# Designing a minibinder against a cyanobacterial ATP-binding protein

The target was an ATP-binding protein from Cyanobacteriota.

Target sequence: MTNVYRLQVNSSIYELARVRSWFQQFKSLPKPFRQQLDLALTEGFSNVIYHAHEHLPEETPIEIEVQIFPDRLELRIWDYGQPFDLFSKKRTLDQRHQEIFDVDDIPTGGRGLMIMESIADQISYDRTADERNCLFIAKNLPDAATPPATPPG

Starting minibinder sequence: MIILRILLEGFELLKVPMYPPEFYPYIPFFAEEGEDYYNEIDFEYDKEKNELTANIREVPKNQ

Predicted starting complex, target first:
Amino acid sequence: MTNVYRLQVNSSIYELARVRSWFQQFKSLPKPFRQQLDLALTEGFSNVIYHAHEHLPEETPIEIEVQIFPDRLELRIWDYGQPFDLFSKKRTLDQRHQEIFDVDDIPTGGRGLMIMESIADQISYDRTADERNCLFIAKNLPDAATPPATPPG
Amino acid sequence: MIILRILLEGFELLKVPMYPPEFYPYIPFFAEEGEDYYNEIDFEYDKEKNELTANIREVPKNQ
């Protein structure tokens, strides 16, 4: 049985403190794991504020979902921005002409993306049927495995 | 540009390429003081890997 936790806030960077406070409820998770996901959540929320919702009203909702499995945590952040292929821009920068990219030339969202990718075991950003975009992050728990079978003899 | 590593009690929290001024918000992010501890941060630079490591340790507060 998995547990699902949801929070909805308005599209204001000042809600970040509330979002982070809400995330602290997951005390049963290992602290380093929780801190990594806290940063990923912070970067994902900031990307919604400064990119997806840049030209949308403050009352536009941002929905956050944490789903906890025995072996992993899944984080989802929904936004109402335009459809956008968040990862195609990175692919273009990495593969085009094999140029050396200066970090200063990467948009602020690009740094957040690098951070989220460094933390996540799986990450995607997809358009959903309800005309939203969903940022998905999954991270495996460090020791989330069935104990090994007793070795033979 | 350097590789920034942030460790908490030896666990790698973050490893990303970054210019030093850009890591300013990320080290304090992981080094927030708790009710019963404060953080000590030790920096190491590995010239061969071009890595700056922030080693964070939680130190219990004394009463």

All structures, and all verdicts on how a substitution affected binding, were computed rather than measured.

## 1. P25R/N55Y

The binder's Pro25, in helix 1, and Asn55, in strand 4, had no steady contact with the target. With arginine and tyrosine in their places, the variant scored far above the starting design and became the running best.

Neither new residue made a steady contact either. Elsewhere, binder Phe11 gained packing against target Phe33, and binder Lys15 lost a backbone hydrogen bond to target Ser118. Removing a proline may have steadied the helix, but neither substitution can be credited alone.

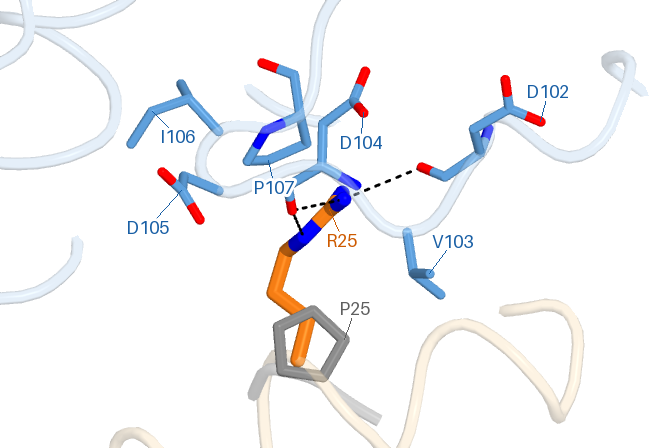
P25R near target residues Asp102 to Pro107, with the old binder laid onto the new pose, the old side chain gray, the new one orange and target residues blue. The close-ups each come from a single predicted structure, whose polar contacts are dashed; the discussion ignores those that don't recur across predictions.

## 2. E22Y

Glu22, in the binder's helix 1, packed against target Arg111 and formed a salt bridge with it. Tyrosine here was predicted to be harmful and was not kept.

The ring still lay against Arg111, and binder Tyr26 gained a hydrogen bond to it, but the salt bridge was gone and binder Arg25 now sat close to this like charge. Aromatic packing probably could not replace the charge pairing.

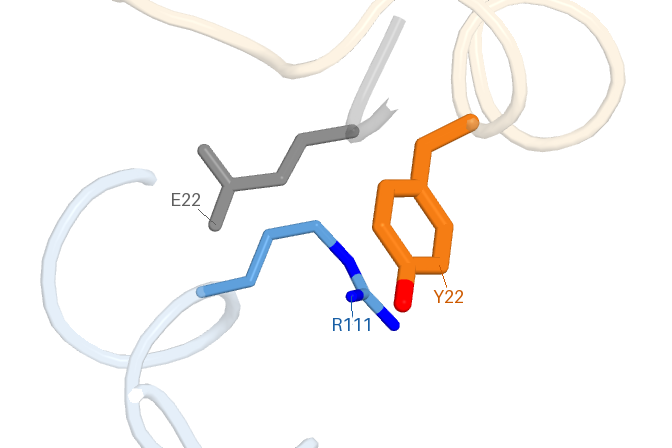
E22Y beside target Arg111.

## 3. F11L/F29Y

Binder Phe11, in strand 2, rested on target Pro32 and Phe33, while binder Phe29, in helix 1, lay against target Arg20, Asp38, Leu39 and Thr42. The double variant scored below the running best.

Leu11 only grazed Pro32, whereas Tyr29 kept the old packing and added a backbone hydrogen bond to target Gln35. The binder shifted, losing hydrogen bonds to target Gln36 and Glu43 and a salt bridge to Arg20. Poorer packing at position 11 was a plausible cause, though the substitutions were not separated here.

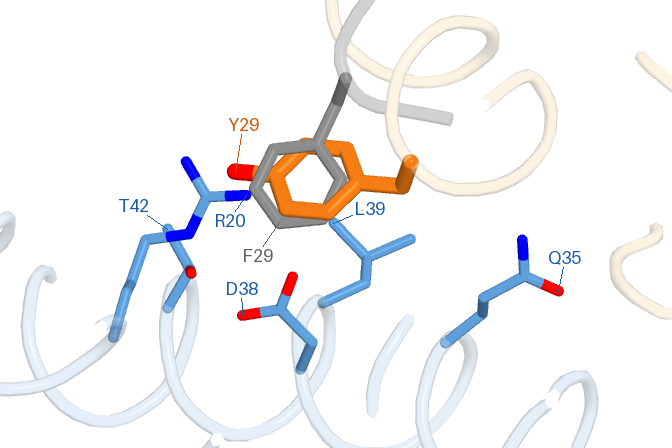
F29Y among target Arg20, Gln35, Asp38, Leu39 and Thr42.

## 4. E22Q/F29Y

Both substitutions fell in the binder's helix 1, where Glu22 paired with target Arg111 and Phe29 touched target Arg20, Asp38, Leu39 and Thr42. Together they were computed to be strongly unfavorable.

Gln22 still touched Arg111 but, being neutral, formed no salt bridge, and Tyr29 lacked the contact with Asp38. The binder moved, and its Phe11 came away from target Pro32 and Phe33. A cost from the lost charge would agree with E22Y, although Tyr29 may have contributed.

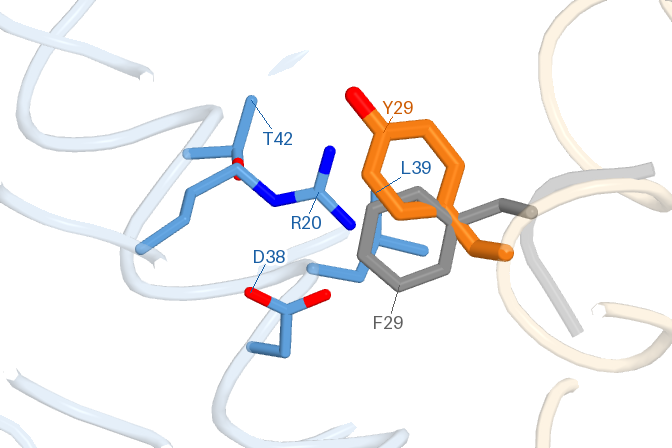
F29Y with target Arg20, Asp38, Leu39 and Thr42, the old binder laid onto the new pose.

## 5. M18L

In the running best, Met18 of the binder's strand 2 only brushed target Ile115. Leucine was predicted to be helpful, and M18L joined P25R/N55Y in the new running best.

Leu18 packed against target Arg111. Arginine has a hydrocarbon stem as well as a charged tip, so it can accept a nonpolar neighbor. Leucine, branched and less flexible than methionine, may have settled there more readily.

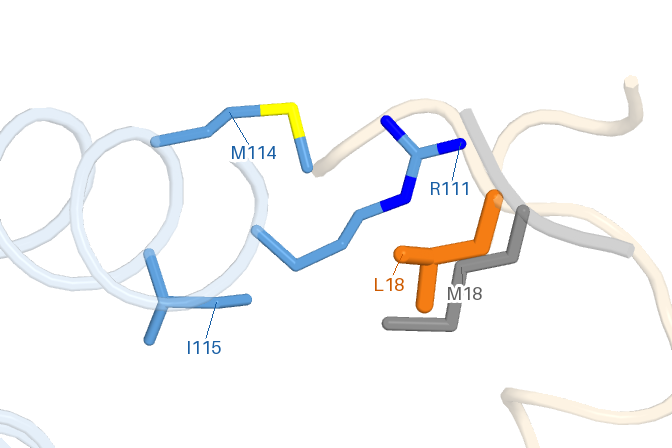
M18L near target Arg111, Met114 and Ile115.

## 6. E22Y

Binder Glu22, still salt-bridged to target Arg111, was again replaced by tyrosine, now with Leu18 present. This variant scored far below the running best.

Tyr22 packed against target Arg111 and Ile115, and further contacts appeared elsewhere, though binder Val16 left target Met114. The added packing apparently did not make up for the missing salt bridge.

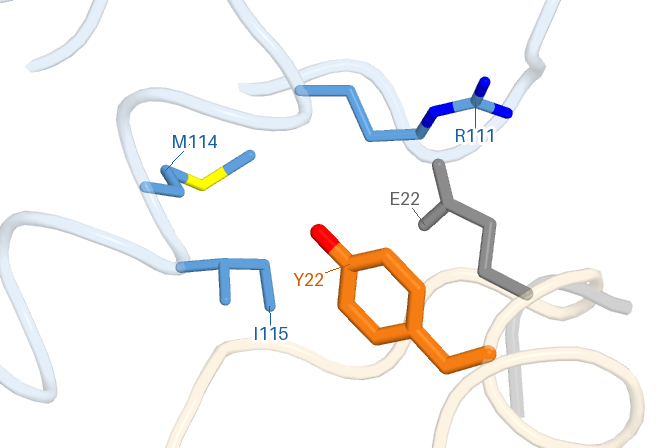
E22Y with target Arg111, Met114 and Ile115, the old binder laid onto the new pose.

## 7. F11L

Binder Phe11, which covered target Pro32 and Phe33, was changed to leucine on its own. The substitution was expected to hurt greatly.

Leu11 scarcely reached Pro32 and missed Phe33. Binder Glu12 also lost its backbone hydrogen bond to target Gln36, and contacts with target Met114 and Arg20 disappeared. The large, flat ring probably anchored this end of strand 2 in a way that a smaller aliphatic side chain could not.

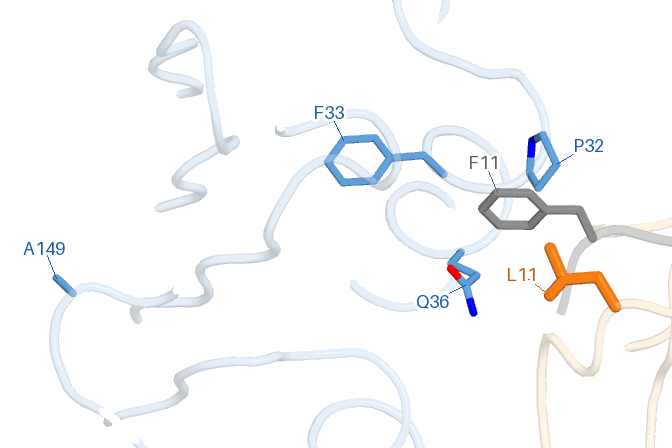
F11L near target Pro32, Phe33 and Gln36.

## 8. F11I/P17N

Along the binder's strand 2, Phe11 lay on target Pro32 and Phe33, and Pro17 on target Met114. Replacing them with isoleucine and asparagine was predicted to be very harmful.

Ile11 had no lasting contact, and binder Glu12 again lost its bond to target Gln36. Asn17 traded the Met114 packing for a backbone hydrogen bond to target Arg111. Given F11L, the missing ring could have been enough, so the effect of P17N remained unknown.

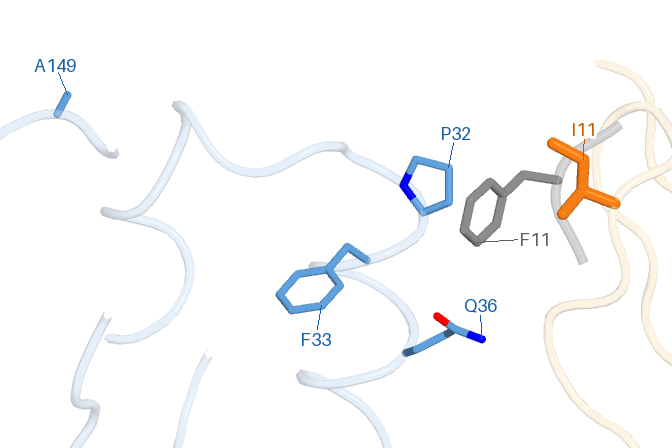
F11I near target Pro32, Phe33 and Gln36.

## 9. Y19R/Y37H

Binder Tyr19, in a loop, lightly touched target Arg111, and binder Tyr37, in strand 3, hydrogen-bonded to target Lys31. The pair of substitutions was computed to be unfavorable.

Arg19 brought a positive charge near Arg111, while the shorter His37 only skimmed Lys31. Binder Met1 gained packing on Arg111. Losing the loop tyrosine, adding repulsion or breaking the hydrogen bond could each have mattered.

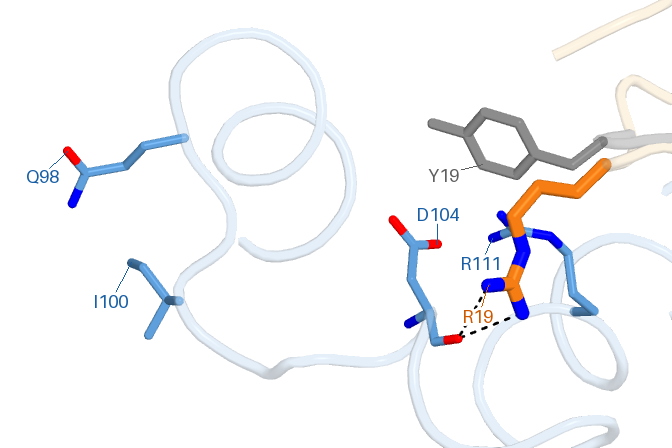
Y19R with target Gln98, Ile100, Asp104 and Arg111.

## 10. F11V/E22Y

This variant altered binder Phe11, the partner of target Pro32 and Phe33, and binder Glu22, the charge partner of target Arg111. It scored far below the running best.

Val11 kept Pro32 but not Phe33, and Tyr22 touched Arg111 without a salt bridge. The binder changed position, and strand 2 lost packing on target Leu39 and Met114. Both positions had been sensitive when changed singly, so both substitutions probably contributed.

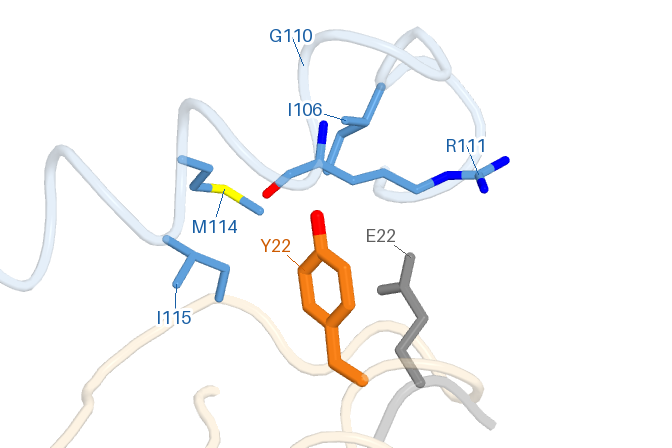
E22Y near target Arg111, Met114 and Ile115, the old binder laid onto the new pose.

## 11. L13V

Leu13, in the binder's strand 2, packed against target Pro32 and Gln36 and made a backbone hydrogen bond to Gln36. Valine was predicted to be harmless, scoring about level with the running best, which kept Leu13.

Val13 preserved all these contacts. Binder Glu12 lost its bond to Gln36, but binder Leu8, Phe29 and Phe30 gained contacts nearby. A smaller aliphatic side chain seemed sufficient here.

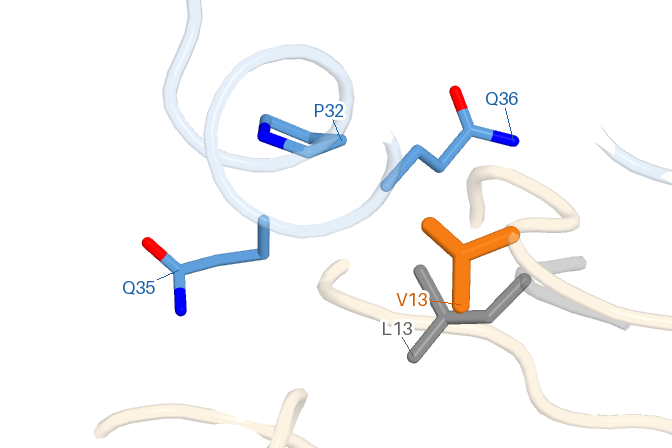
L13V against target Pro32, Gln35 and Gln36.

## 12. Y19P

The binder's loop residue Tyr19, in glancing contact with target Arg111, became proline. This substitution was expected to hurt.

Pro19 made only a marginal contact with target Val103, and the rest of the interface held. The contacts did not explain the decline, although tyrosine may have supported the loop's shape.

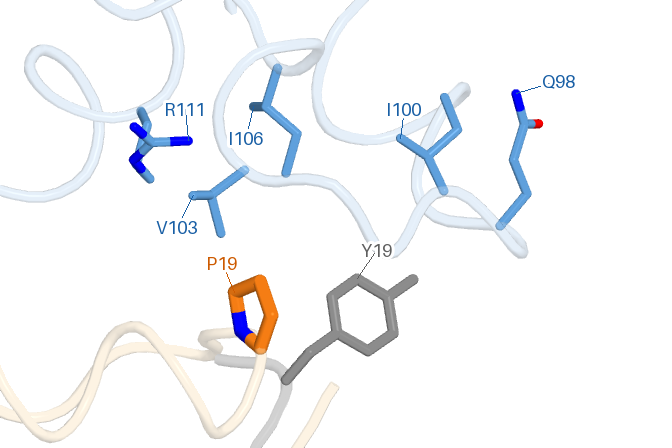
Y19P near target Ile100, Val103, Ile106 and Arg111.

## 13. L13F

Binder Leu13, seated on target Pro32 and Gln36 with a backbone hydrogen bond to the latter, was changed to phenylalanine. The result was computed to be highly unfavorable.

The binder could no longer be placed on the target with confidence, so no new contacts could be assigned. Since leucine and valine both fitted, the ring was probably too bulky for this spot.

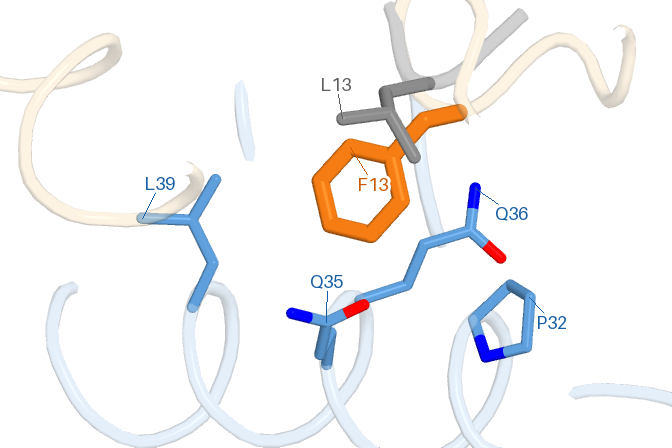
L13F with target Pro32, Gln35, Gln36 and Leu39.

## 14. E32D

Glu32, in a binder loop, formed a salt bridge with target Arg20. The aspartate variant scored below the running best.

Asp32 had no persistent target contact, although binder Phe30 gained a backbone hydrogen bond to target Gln35. Aspartate carries the same charge as glutamate but is one methylene shorter, and it probably fell short of Arg20.

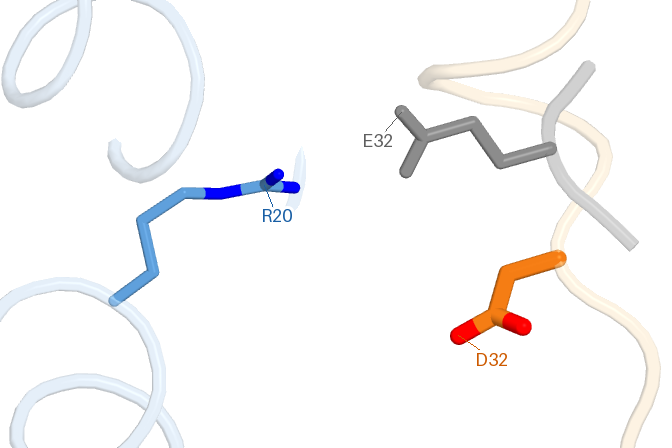
E32D and target Arg20.

## 15. L7R

Leu7, in the binder's strand 1, had no regular partner on the target. Arginine in its place was predicted to be harmful.

Arg7 found no partner either, and the only change was a new backbone hydrogen bond between binder Phe30 and target Gln35. The contacts left the result unexplained; a charge replacing a hydrophobic residue may have disturbed the binder's own fold.

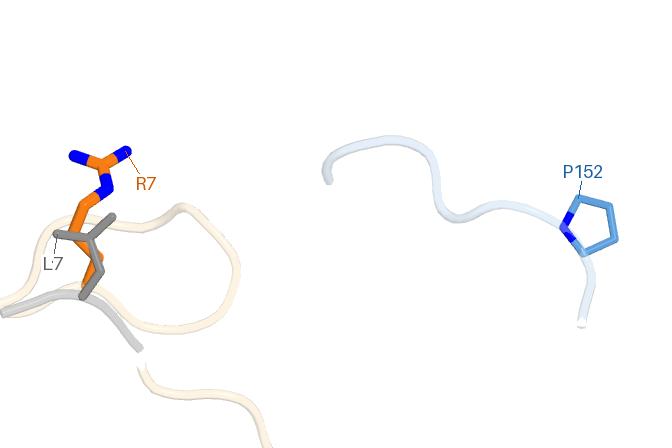
L7R with target Pro152.

## 16. Y24F

Binder Tyr24, in helix 1, made no sustained contact with the target, and phenylalanine removed only its hydroxyl. The substitution was expected to hurt severely.

Phe24 likewise lacked steady contacts, yet the binder shifted and its Val16 lost target Met114. The hydroxyl may have helped hold the binder's shape, but no direct contact accounted for so large an effect.

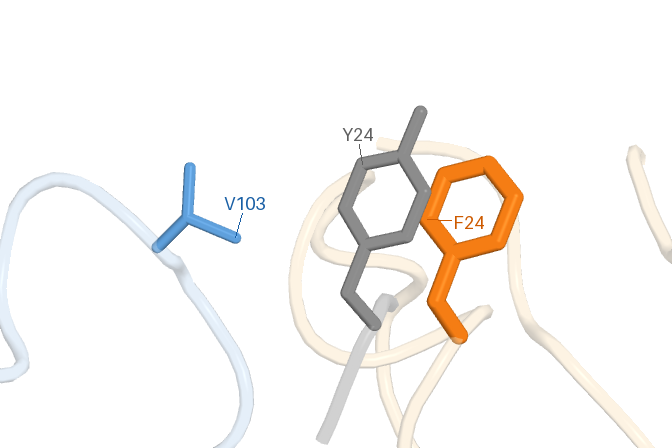
Y24F with target Val103.

## 17. R5Y/V16H

Binder Arg5, in strand 1, had no stable target contact, whereas binder Val16, in strand 2, nestled against target Met114 and Ile115. The variant scored far below the running best.

No reliable arrangement of the complex emerged. A larger, polar histidine would plausibly suit that hydrophobic patch poorly, but a role for R5Y could not be excluded.

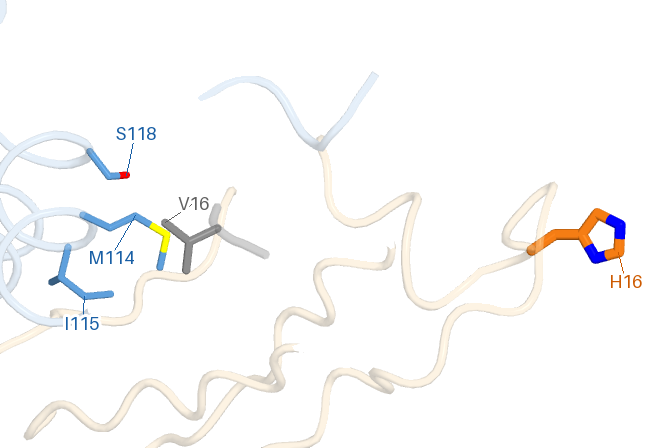
V16H near target Met114, Ile115 and Ser118, the variant laid onto the earlier design's pose.

## 18. F29L

From helix 1, binder Phe29 spanned target Arg20, Asp38, Leu39 and Thr42. Leucine was computed to be strongly unfavorable.

Leu29 made only faint contact with target Arg20, Gln35 and Leu39. As at position 11, hydrophobicity alone seemed insufficient, and the breadth of an aromatic ring was probably needed to fill the site.

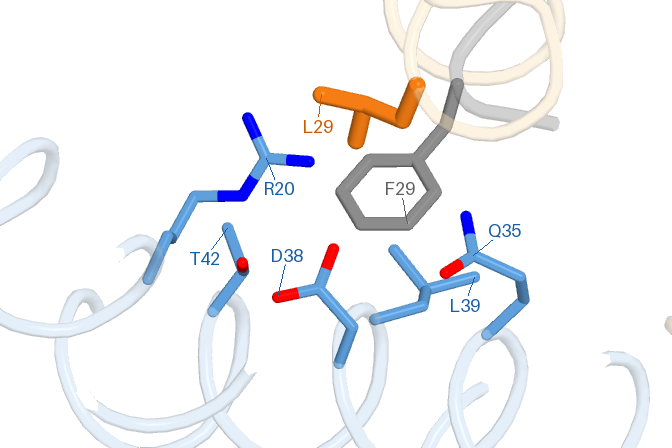
F29L among target Arg20, Gln35, Asp38, Leu39 and Thr42.

## 19. Y19Q

Binder Tyr19, which just reached target Arg111 from its loop, became glutamine. The substitution was predicted to be harmful.

Gln19 touched Arg111 just as lightly, so the contacts offered no explanation. Variants with arginine, proline and glutamine here had all declined, which suggested that the tyrosine itself mattered, perhaps within the binder.

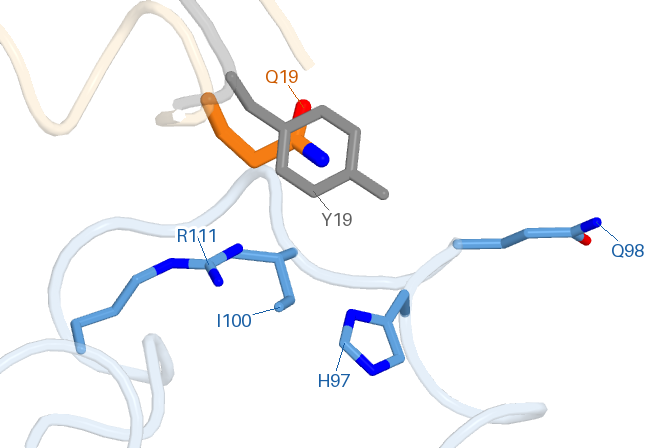
Y19Q near target His97, Gln98, Ile100 and Arg111.

## The overall best design

The best design carried P25R/N55Y and M18L. It scored far above the starting design, and its interface was predicted with confidence.

Final sequence: MIILRILLEGFELLKVPLYPPEFYRYIPFFAEEGEDYYNEIDFEYDKEKNELTAYIREVPKNQ

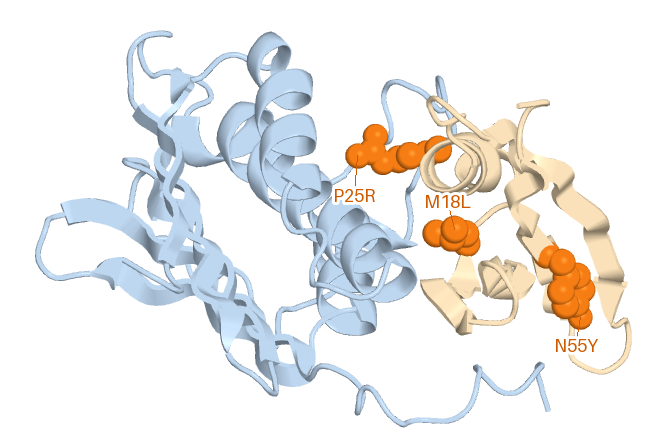
The whole final complex, with the target pale blue, the binder pale orange and the side chains that differ from the start as orange spheres.

## What this target wants from a binder

The predictions favored a hydrophobic face built from the binder's strand 2 and helix 1. Phenylalanine was preferred at binder position 11, against target Pro32 and Phe33, and at position 29, against target Arg20, Asp38, Leu39 and Thr42. Binder position 13 accepted leucine or valine beside the backbone hydrogen bonds to target Gln36, and position 18 favored leucine over methionine. Binder Leu14, Val16, Pro17, Tyr26 and Phe30 covered the patch around target Leu39, Met114, Ile115 and Ile119, though none was varied alone.

Around that face, the predictions favored complementary charges with enough reach, especially binder Glu22 for target Arg111 and binder Glu32 for target Arg20. In the final model, binder Tyr37 and Glu58 engaged target Lys31. Binder Arg25 also paired with target Glu43, although that salt bridge was not steady when Arg25 first arrived with Tyr55.

The predictions argued against smaller aliphatic residues at binder positions 11 and 29, a bulky ring at 13, a neutral residue at 22 and a shorter acid at 32. They also favored keeping binder Leu7, Tyr19 and Tyr24, which showed that a residue with little or no target contact was not necessarily free to change.